User: The target is a 3-hydroxyacyl-CoA dehydrogenase C-terminal domain-containing protein from leotiomyceta.

Target sequence: MGSGQTKPEILSRLMEETRNHGFMPFQVHRTSTGYIYNRIWAAIKRETLLTLAEGVASPEEIDSIFKDVLKTPKGPCEQMDVVGLDVVLDIEQHYADVRQGIPEEPRALLRKMVAQGKLGVKSGSGFYEYAESSKPVD

Starting nanobody, numbered sequentially along the chain: QVQLVEYGGGSVQAGGYLRLSCVASGSVSGIKWTGWYRQAPGKERELVASIVIFDYPKYADSVKGRFTISRDNAKNTVYLQMNSLKPEDTAVYYCAAIHVSERITMYWGQGTQVTVSS

Predicted complex (target, then binder):
């Protein structure tokens, strides 16, 4: 982990540069609410994807457990569909590039789904089907 | 219920810039994802930029380094700053948002025309 303190002007410049090149590196977000939330949530998504890849449960079962036991409004598979499975894959690949011990199976599952065009809500299909999405007036 | 309205479209010379705004109203606290799509005549609608609650922007390869998506939560507005515009950026630009409540619903704006001339 880098230093516990990053000068705000340096962090602001890095965030701007990262946005101009697409996806933000985790280093840029270390002191923000986004970094804290995304880091913890990424670990939950990784274990969710492992659980799916090992055939332990379906997306519906996992999401129901989160909603029933933890009282979250939505479960992790629903959340990944909102974020986009291609985005989740990019984030997970970034963790794998910079950390030891990141399992391959989550990314393999995501790559398979992305190759099938299942990007989540934004594509109409992910872990779930979103056939009732609103469209602009014809 | 969410309404999205786009602003900032228009005509500009190649190499120029435009900033699009997408203003959200209604049940805005449930919006978890906002994206900018574009559709040129005779082409499929394509996602060019998107942002999630905690500033996870994603860009199409064709616009990386030129377009920037950002959010102003106080104004319930998402912006698309388009720099170094090219004639191939000519399209109708649509704002879309994913709203999460009991249901997950995608909402769309009416679209705004962007024309980039040589």
């Amino acid at each position: 982990m880098g230093s516990g303190q990053t000068k705000p002007e340096i962090l602001s410049r890095l965030m701007e540069e990262t946005r101009n090149h697409g996806f933000m590196p985790f280093q840029v977000h270390r002191t923000s609410t986004g970094y804290i939330y995304n880091r913890i949530w990424a670990a939950i998504k990784r274990e969710t994807l492992l659980t799916l890849a090992e055939g332990v449960a379906s997306p519906e079962e996992i999401d129901s457990i989160f909603k029933d036991v933890l009282k979250t409004p939505k479960g992790p598979c629903e959340q990944m569909d909102v974020v986009g499975l291609d985005v989740v894959l990019d984030i997970e690949q970034h963790y794998a590039d910079v950390r030891q011990g990141i399992p391959e199976e989550p990314r393999a599952l995501l790559r398979k789904m992305v190759a099938q065009g299942k990007l989540g809500v934004k594509s109409g299909s992910g872990f779930y089907e979103y056939a009732e999405s609103s469209k602009p007036v014809d | 219920q969410v309404q999205l309205v786009e602003y900032g479209g228009g005509s500009v010379q190649a190499g120029g810039y435009l900033r699009l705004s997408c203003v959200a109203s209604g049940s805005v606290s449930g919006i978890k994802w906002t994206g900018w799509y574009r559709q040129a005549p005779g082409k499929e609608r394509e996602l060019v930029a998107s942002i999630v609650i905690f500033d996870y922007p994603k860009y199409a390869d064709s616009v990386k380094g030129r377009f920037t998506i950002s959010r102003d939560n106080a104004k319930n507005t998402v912006y698309l700053q388009m720099n170094s515009l090219k004639p191939e950026d000519t399209a109708v630009y649509y704002c879309a948002a994913i709203h999460v409540s009991e249901r997950i619903t995608m909402y769309w704006g009416q679209g705004t025309q962007v024309t980039v001339s040589s």

Reply: All structures and effects on binding here are a prediction model's estimates, not measured results.

User: Following V52L, how does the binder compare with the starting design, our first template?

Reply: It is predicted to bind better. Val52 in the binder's CDR2 rests against the target's Val83, and Leu52 keeps that partner while the pose shifts. The longer hydrophobic side chain may fit this nonpolar helix surface better. The Leu52 design becomes the template.

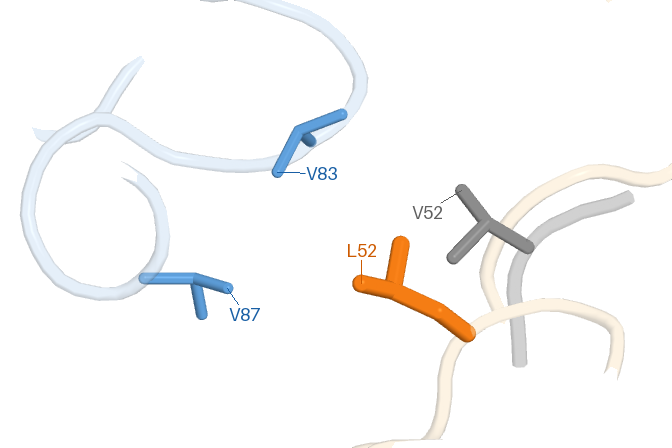
V52L beside target Val83 and Val87, with the old side chain gray, the new one orange and target residues blue. Each close-up shows one of several predicted models, with close polar atoms joined by dashes; the discussion ignores those that don't recur across predictions.

User: Does H99S reduce how well the binder holds onto the target?

Reply: No, the modelled hold is about the same. Neither histidine nor serine at this CDR3 position makes a lasting target contact, which may be why losing the ring matters little. The template keeps His99.

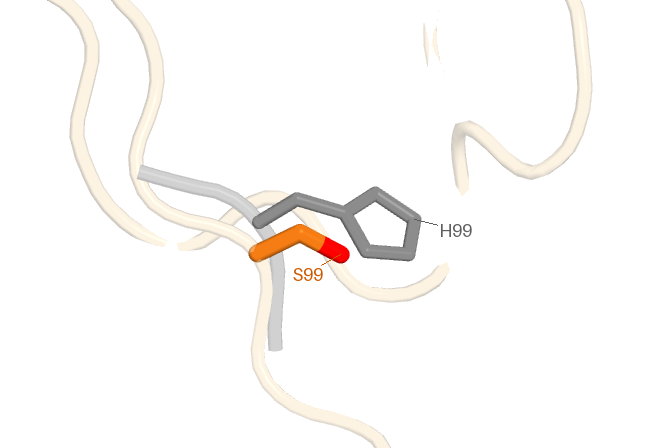
H99S, with no target residue near enough to draw.

User: Does the Y107Q variant outperform the template?

Reply: No, they are predicted to perform alike. Neither Tyr107 nor Gln107, in CDR3, steadily engages the target. The binder shifts and its Ile104 gains a contact with target Glu78, but without a net benefit, so Tyr107 stays.

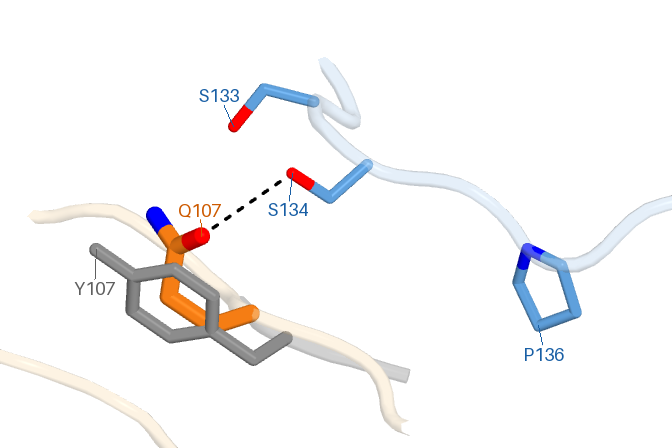
Y107Q with target Ser133, Ser134 and Pro136.

User: Is K32E an improvement over the template?

Reply: No, it is a large setback in predicted binding. Lys32 in CDR1 only grazes target Val82, yet with glutamate the binder cannot be placed reliably. The charge reversal might disturb the loop or its surroundings, but that faint contact does not explain so large a loss. The change is dropped.

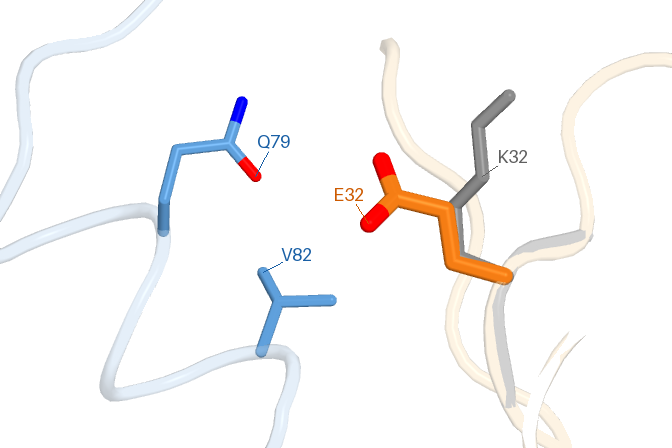
K32E laid onto the template's pose, with target Gln79 and Val82.

User: Do T34N and V100A together impair binding?

Reply: Yes, computed binding is impaired. Binder position 34, in CDR1, has no stable target contact before or after. In CDR3, Val100 lies against target Lys74 and Val82, whereas the smaller Ala100 just brushes Val82, and the pose moves. Lost packing is a plausible cause, though this step does not separate the changes. The pair is not carried forward.

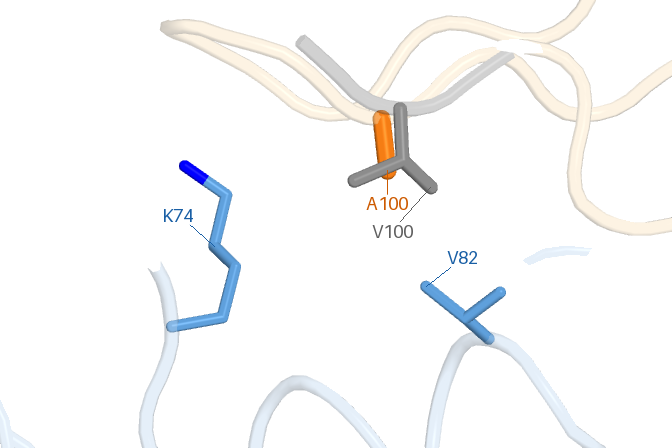
V100A with target Lys74 and Val82.

User: Following S50D, how does the binder compare with the template?

Reply: It is expected to bind comparably. Ser50 in CDR2 has no steady partner, while Asp50 forms a salt bridge with target Lys122. The pose adjusts, bringing binder Leu52 and Lys58 against target Val87. The cost of stripping water from the charged groups may offset these gains. The template is unchanged.

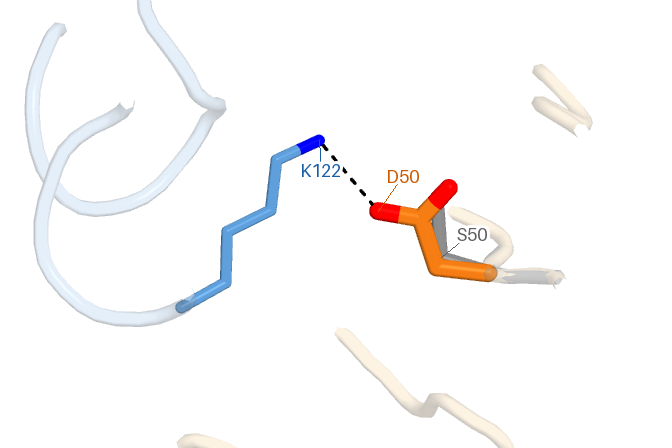
S50D with target Lys122.

User: Does D55S loosen the binder's hold?

Reply: Yes, the predicted hold is reduced. Asp55 in CDR2 makes no persistent target contact, and Ser55 lightly touches target Asn38. Binder Phe54 also gains a backbone hydrogen bond to Asn38, and binder Lys58 meets target Val87. These added contacts do not explain the loss; perhaps aspartate helps shape the loop. Asp55 stays.

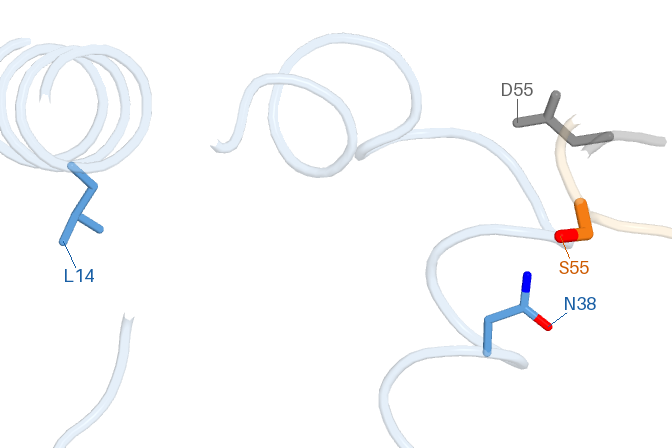
D55S with target Leu14 and Asn38.

User: Does the T105E variant outperform the template?

Reply: No, their modelled binding is alike. Thr105 in CDR3 has no regular contact with the target, and Glu105 only skims target Ser133, in a loop. The new charge forms no salt bridge and probably remains in water. The template keeps Thr105.

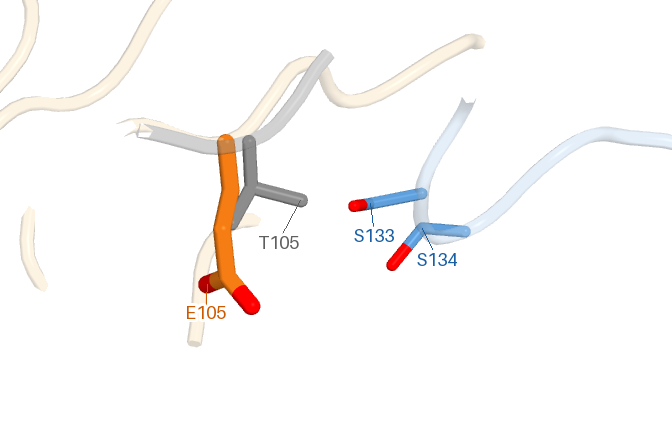
T105E with target Ser133 and Ser134.

User: Is K32I an improvement for binding the target?

Reply: No, predicted binding is far worse. Lysine's glancing contact with target Val82 gives way to a binder with no dependable placement, although isoleucine might seem a natural neighbor for valine. Since both an acidic and a hydrophobic replacement fare badly, Lys32 may have a role that its target contacts do not reveal. It is retained.

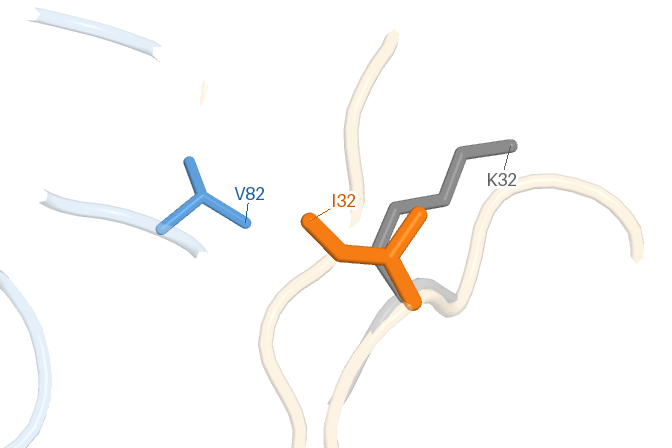
K32I laid onto the template's pose, with target Val82.

User: Does Y56R impair binding?

Reply: Yes, it is predicted to impair binding severely. In the template, the CDR2 residue Tyr56 leans on target Val87; with arginine, no convincing arrangement of the complex emerges. A flexible, charged side chain is probably a poor substitute for an aromatic ring on this nonpolar spot. Tyr56 stays.

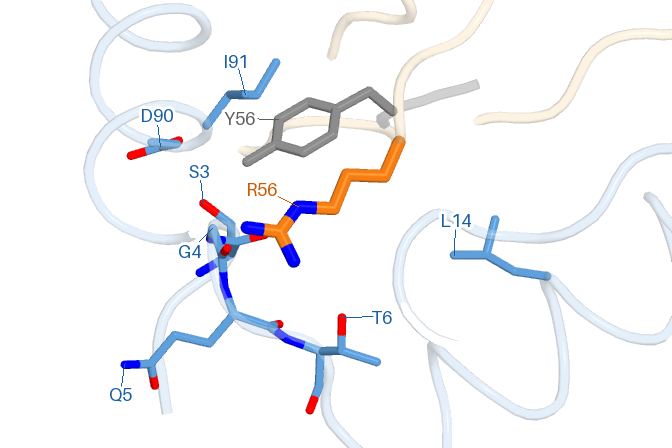
Y56R laid onto the template's pose, with target residues including Leu14, Asp90 and Ile91.

User: Following L52V and I53F together, how does the binder compare with the template?

Reply: It is expected to bind worse. Binder position 52 still meets target Val83, and position 53 has no lasting target contact as either residue. The pose shifts, adding contacts from binder Tyr56 to target Phe26 and from binder Lys58 to target Val87. Undoing the earlier leucine gain probably contributes to the loss, while the effect of Phe53 alone is unknown. Neither change is kept.

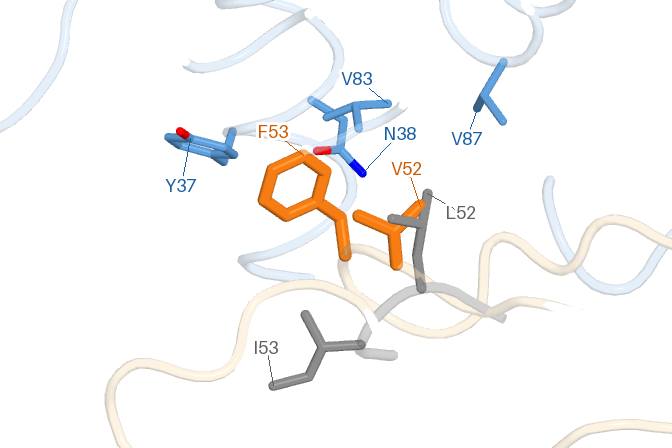
L52V and I53F with target Tyr37, Asn38, Val83 and Val87.

User: Does combining T34N with S50D reduce the binder's hold?

Reply: No, the predicted hold becomes firmer. Unlike serine, Asp50 both packs against target Lys122 and forms a salt bridge with it. The pose shifts, and binder Lys58 gains contact with target Val87. Asn34, like the threonine it replaces, has no steady target partner.

S50D alone makes little difference, so Asn34 seems to contribute indirectly, perhaps by helping the aspartate settle against the lysine. No step tests T34N alone, so it is unclear whether it needs Asp50. Both changes join Leu52 in the new template.

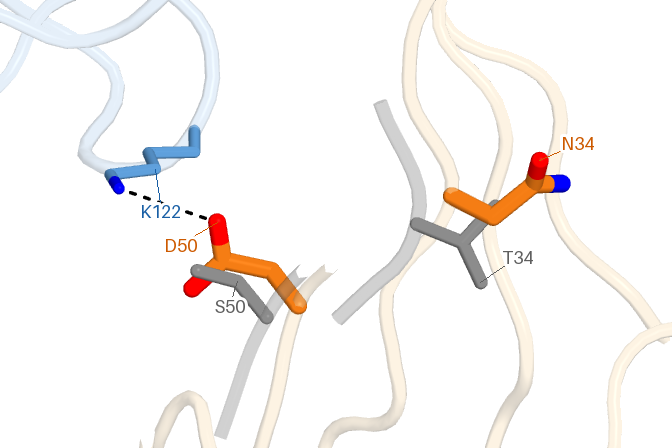
S50D and T34N with target Lys122.

User: Does a variant with F54I and V100R outperform this template?

Reply: No, it is predicted to underperform by a wide margin. Binder Phe54 has no stable target contact in this template, and Ile54 barely reaches target Arg19. Arg100 keeps valine's contact with target Lys74 and adds a hydrogen bond to Gln79, but gives up Val82. Binder Ile104 also loses target Lys74, while binder Tyr94 gains target Pro136. Poorer hydrophobic packing by CDR3 could be responsible, but either change may contribute. Both are dropped.

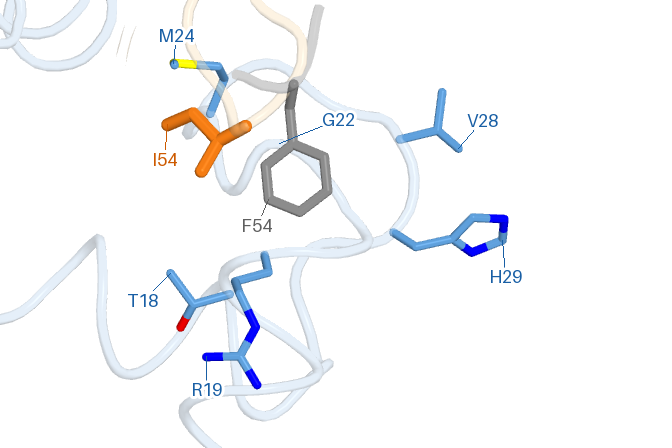
F54I with target residues including Thr18, Arg19 and Met24.

User: Is K32R with F54L an improvement over the template?

Reply: No, computed binding falls sharply. In the template, Lys32 hardly touches target Val82 and Phe54 has no consistent partner; the variant has no trustworthy pose from which to read new contacts. Arginine preserves the positive charge, so charge alone may not suffice at position 32, but the accompanying Leu54 leaves that uncertain. The template stands.

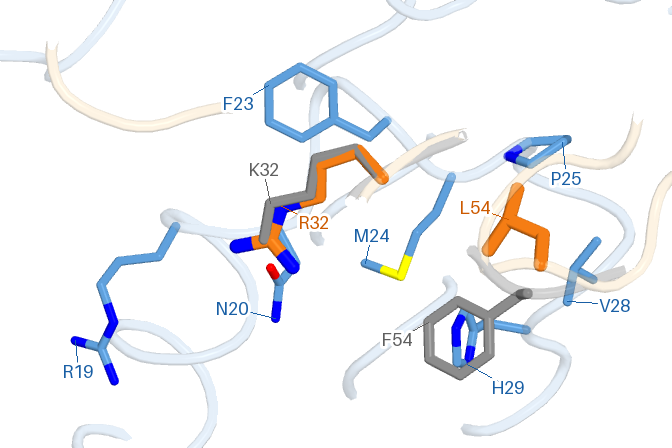
F54L and K32R laid onto the template's pose, with target residues including Arg19, Phe23 and Met24.

User: Does Y56H impair binding?

Reply: Yes, modelled binding is greatly impaired. Tyr56 now both rests on target Val87 and hydrogen-bonds to target Asp90, whereas the histidine variant cannot be positioned with confidence. The smaller, more polar ring probably cannot reproduce tyrosine's packing and the reach of its hydroxyl. Tyr56 is kept.

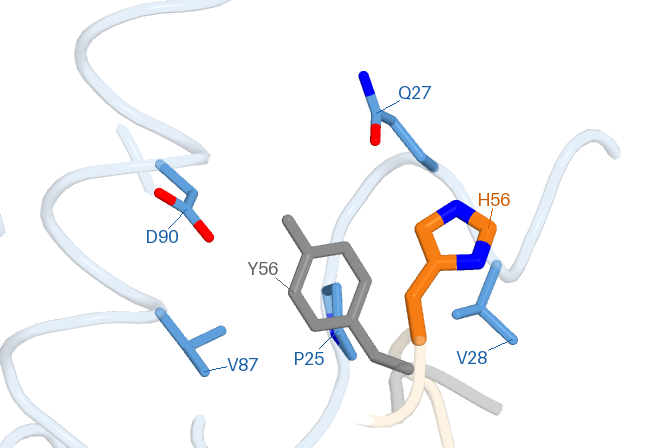
Y56H laid onto the template's pose, with target residues including Val87 and Asp90.

User: Following S101R, how does the binder compare with the template?

Reply: It is predicted to bind far worse. Ser101 in CDR3 makes a backbone hydrogen bond with target Lys74, and with arginine the binder's placement becomes uncertain. Even a backbone contact can depend on the side chain: a bulky residue may distort the loop, and a positive charge may be unwelcome near that lysine. Ser101 stays.

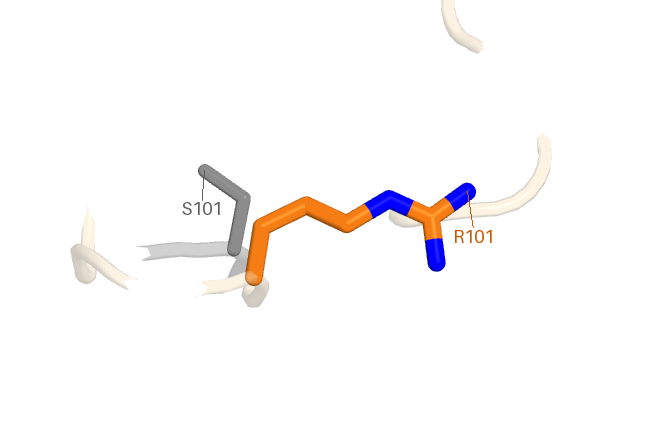
S101R laid onto the template's pose, with no target residue near enough to draw.

User: Which design is best overall?

Reply: The one carrying T34N, S50D and V52L. It is predicted to bind far better than the starting design, and its interface is modelled with confidence.

Final sequence: QVQLVEYGGGSVQAGGYLRLSCVASGSVSGIKWNGWYRQAPGKERELVADILIFDYPKYADSVKGRFTISRDNAKNTVYLQMNSLKPEDTAVYYCAAIHVSERITMYWGQGTQVTVSS

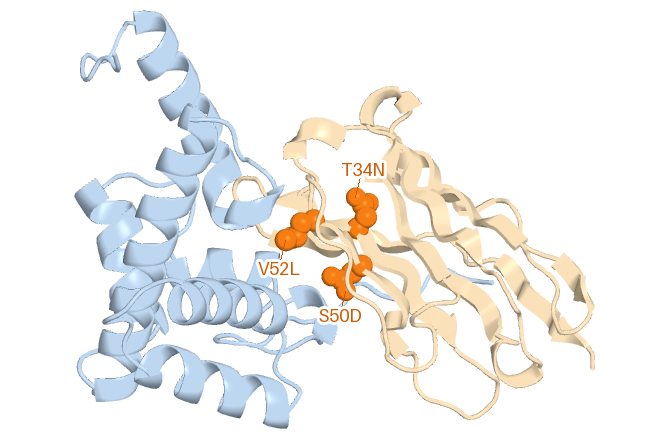
The whole final complex, with the target pale blue, the binder pale orange and the side chains that differ from the start as orange spheres.

User: What does this target want from a binder?

Reply: The predictions favor hydrophobic side chains over the valines on its helices: binder Leu52 on target Val83, Val100 on target Val82, and Ile98 and Ile104 on target Val82 and Val121. They also favor binder Tyr56 and Lys58, which both lie against target Val87 and engage target Asp90, through a hydrogen bond and a salt bridge respectively.

Target Lys122 is another anchor. Binder Trp33 and Leu47 pack against it, Tyr37 hydrogen-bonds to its backbone, and Asp50 pairs with its charge, with a predicted gain seen only alongside Asn34. Target Lys74 takes backbone hydrogen bonds involving binder Ser101 and Glu102. From the binder's framework, Gln39 and Tyr94 hydrogen-bond to target Lys135, and Trp108 rests on target Pro136, though no step tests these positions.

The predictions argue against arginine or histidine at binder position 56, arginine at 101 and, less certainly, a smaller or charged residue at 100. They also favor keeping Lys32 and Asp55, even though these make little or no contact with the target.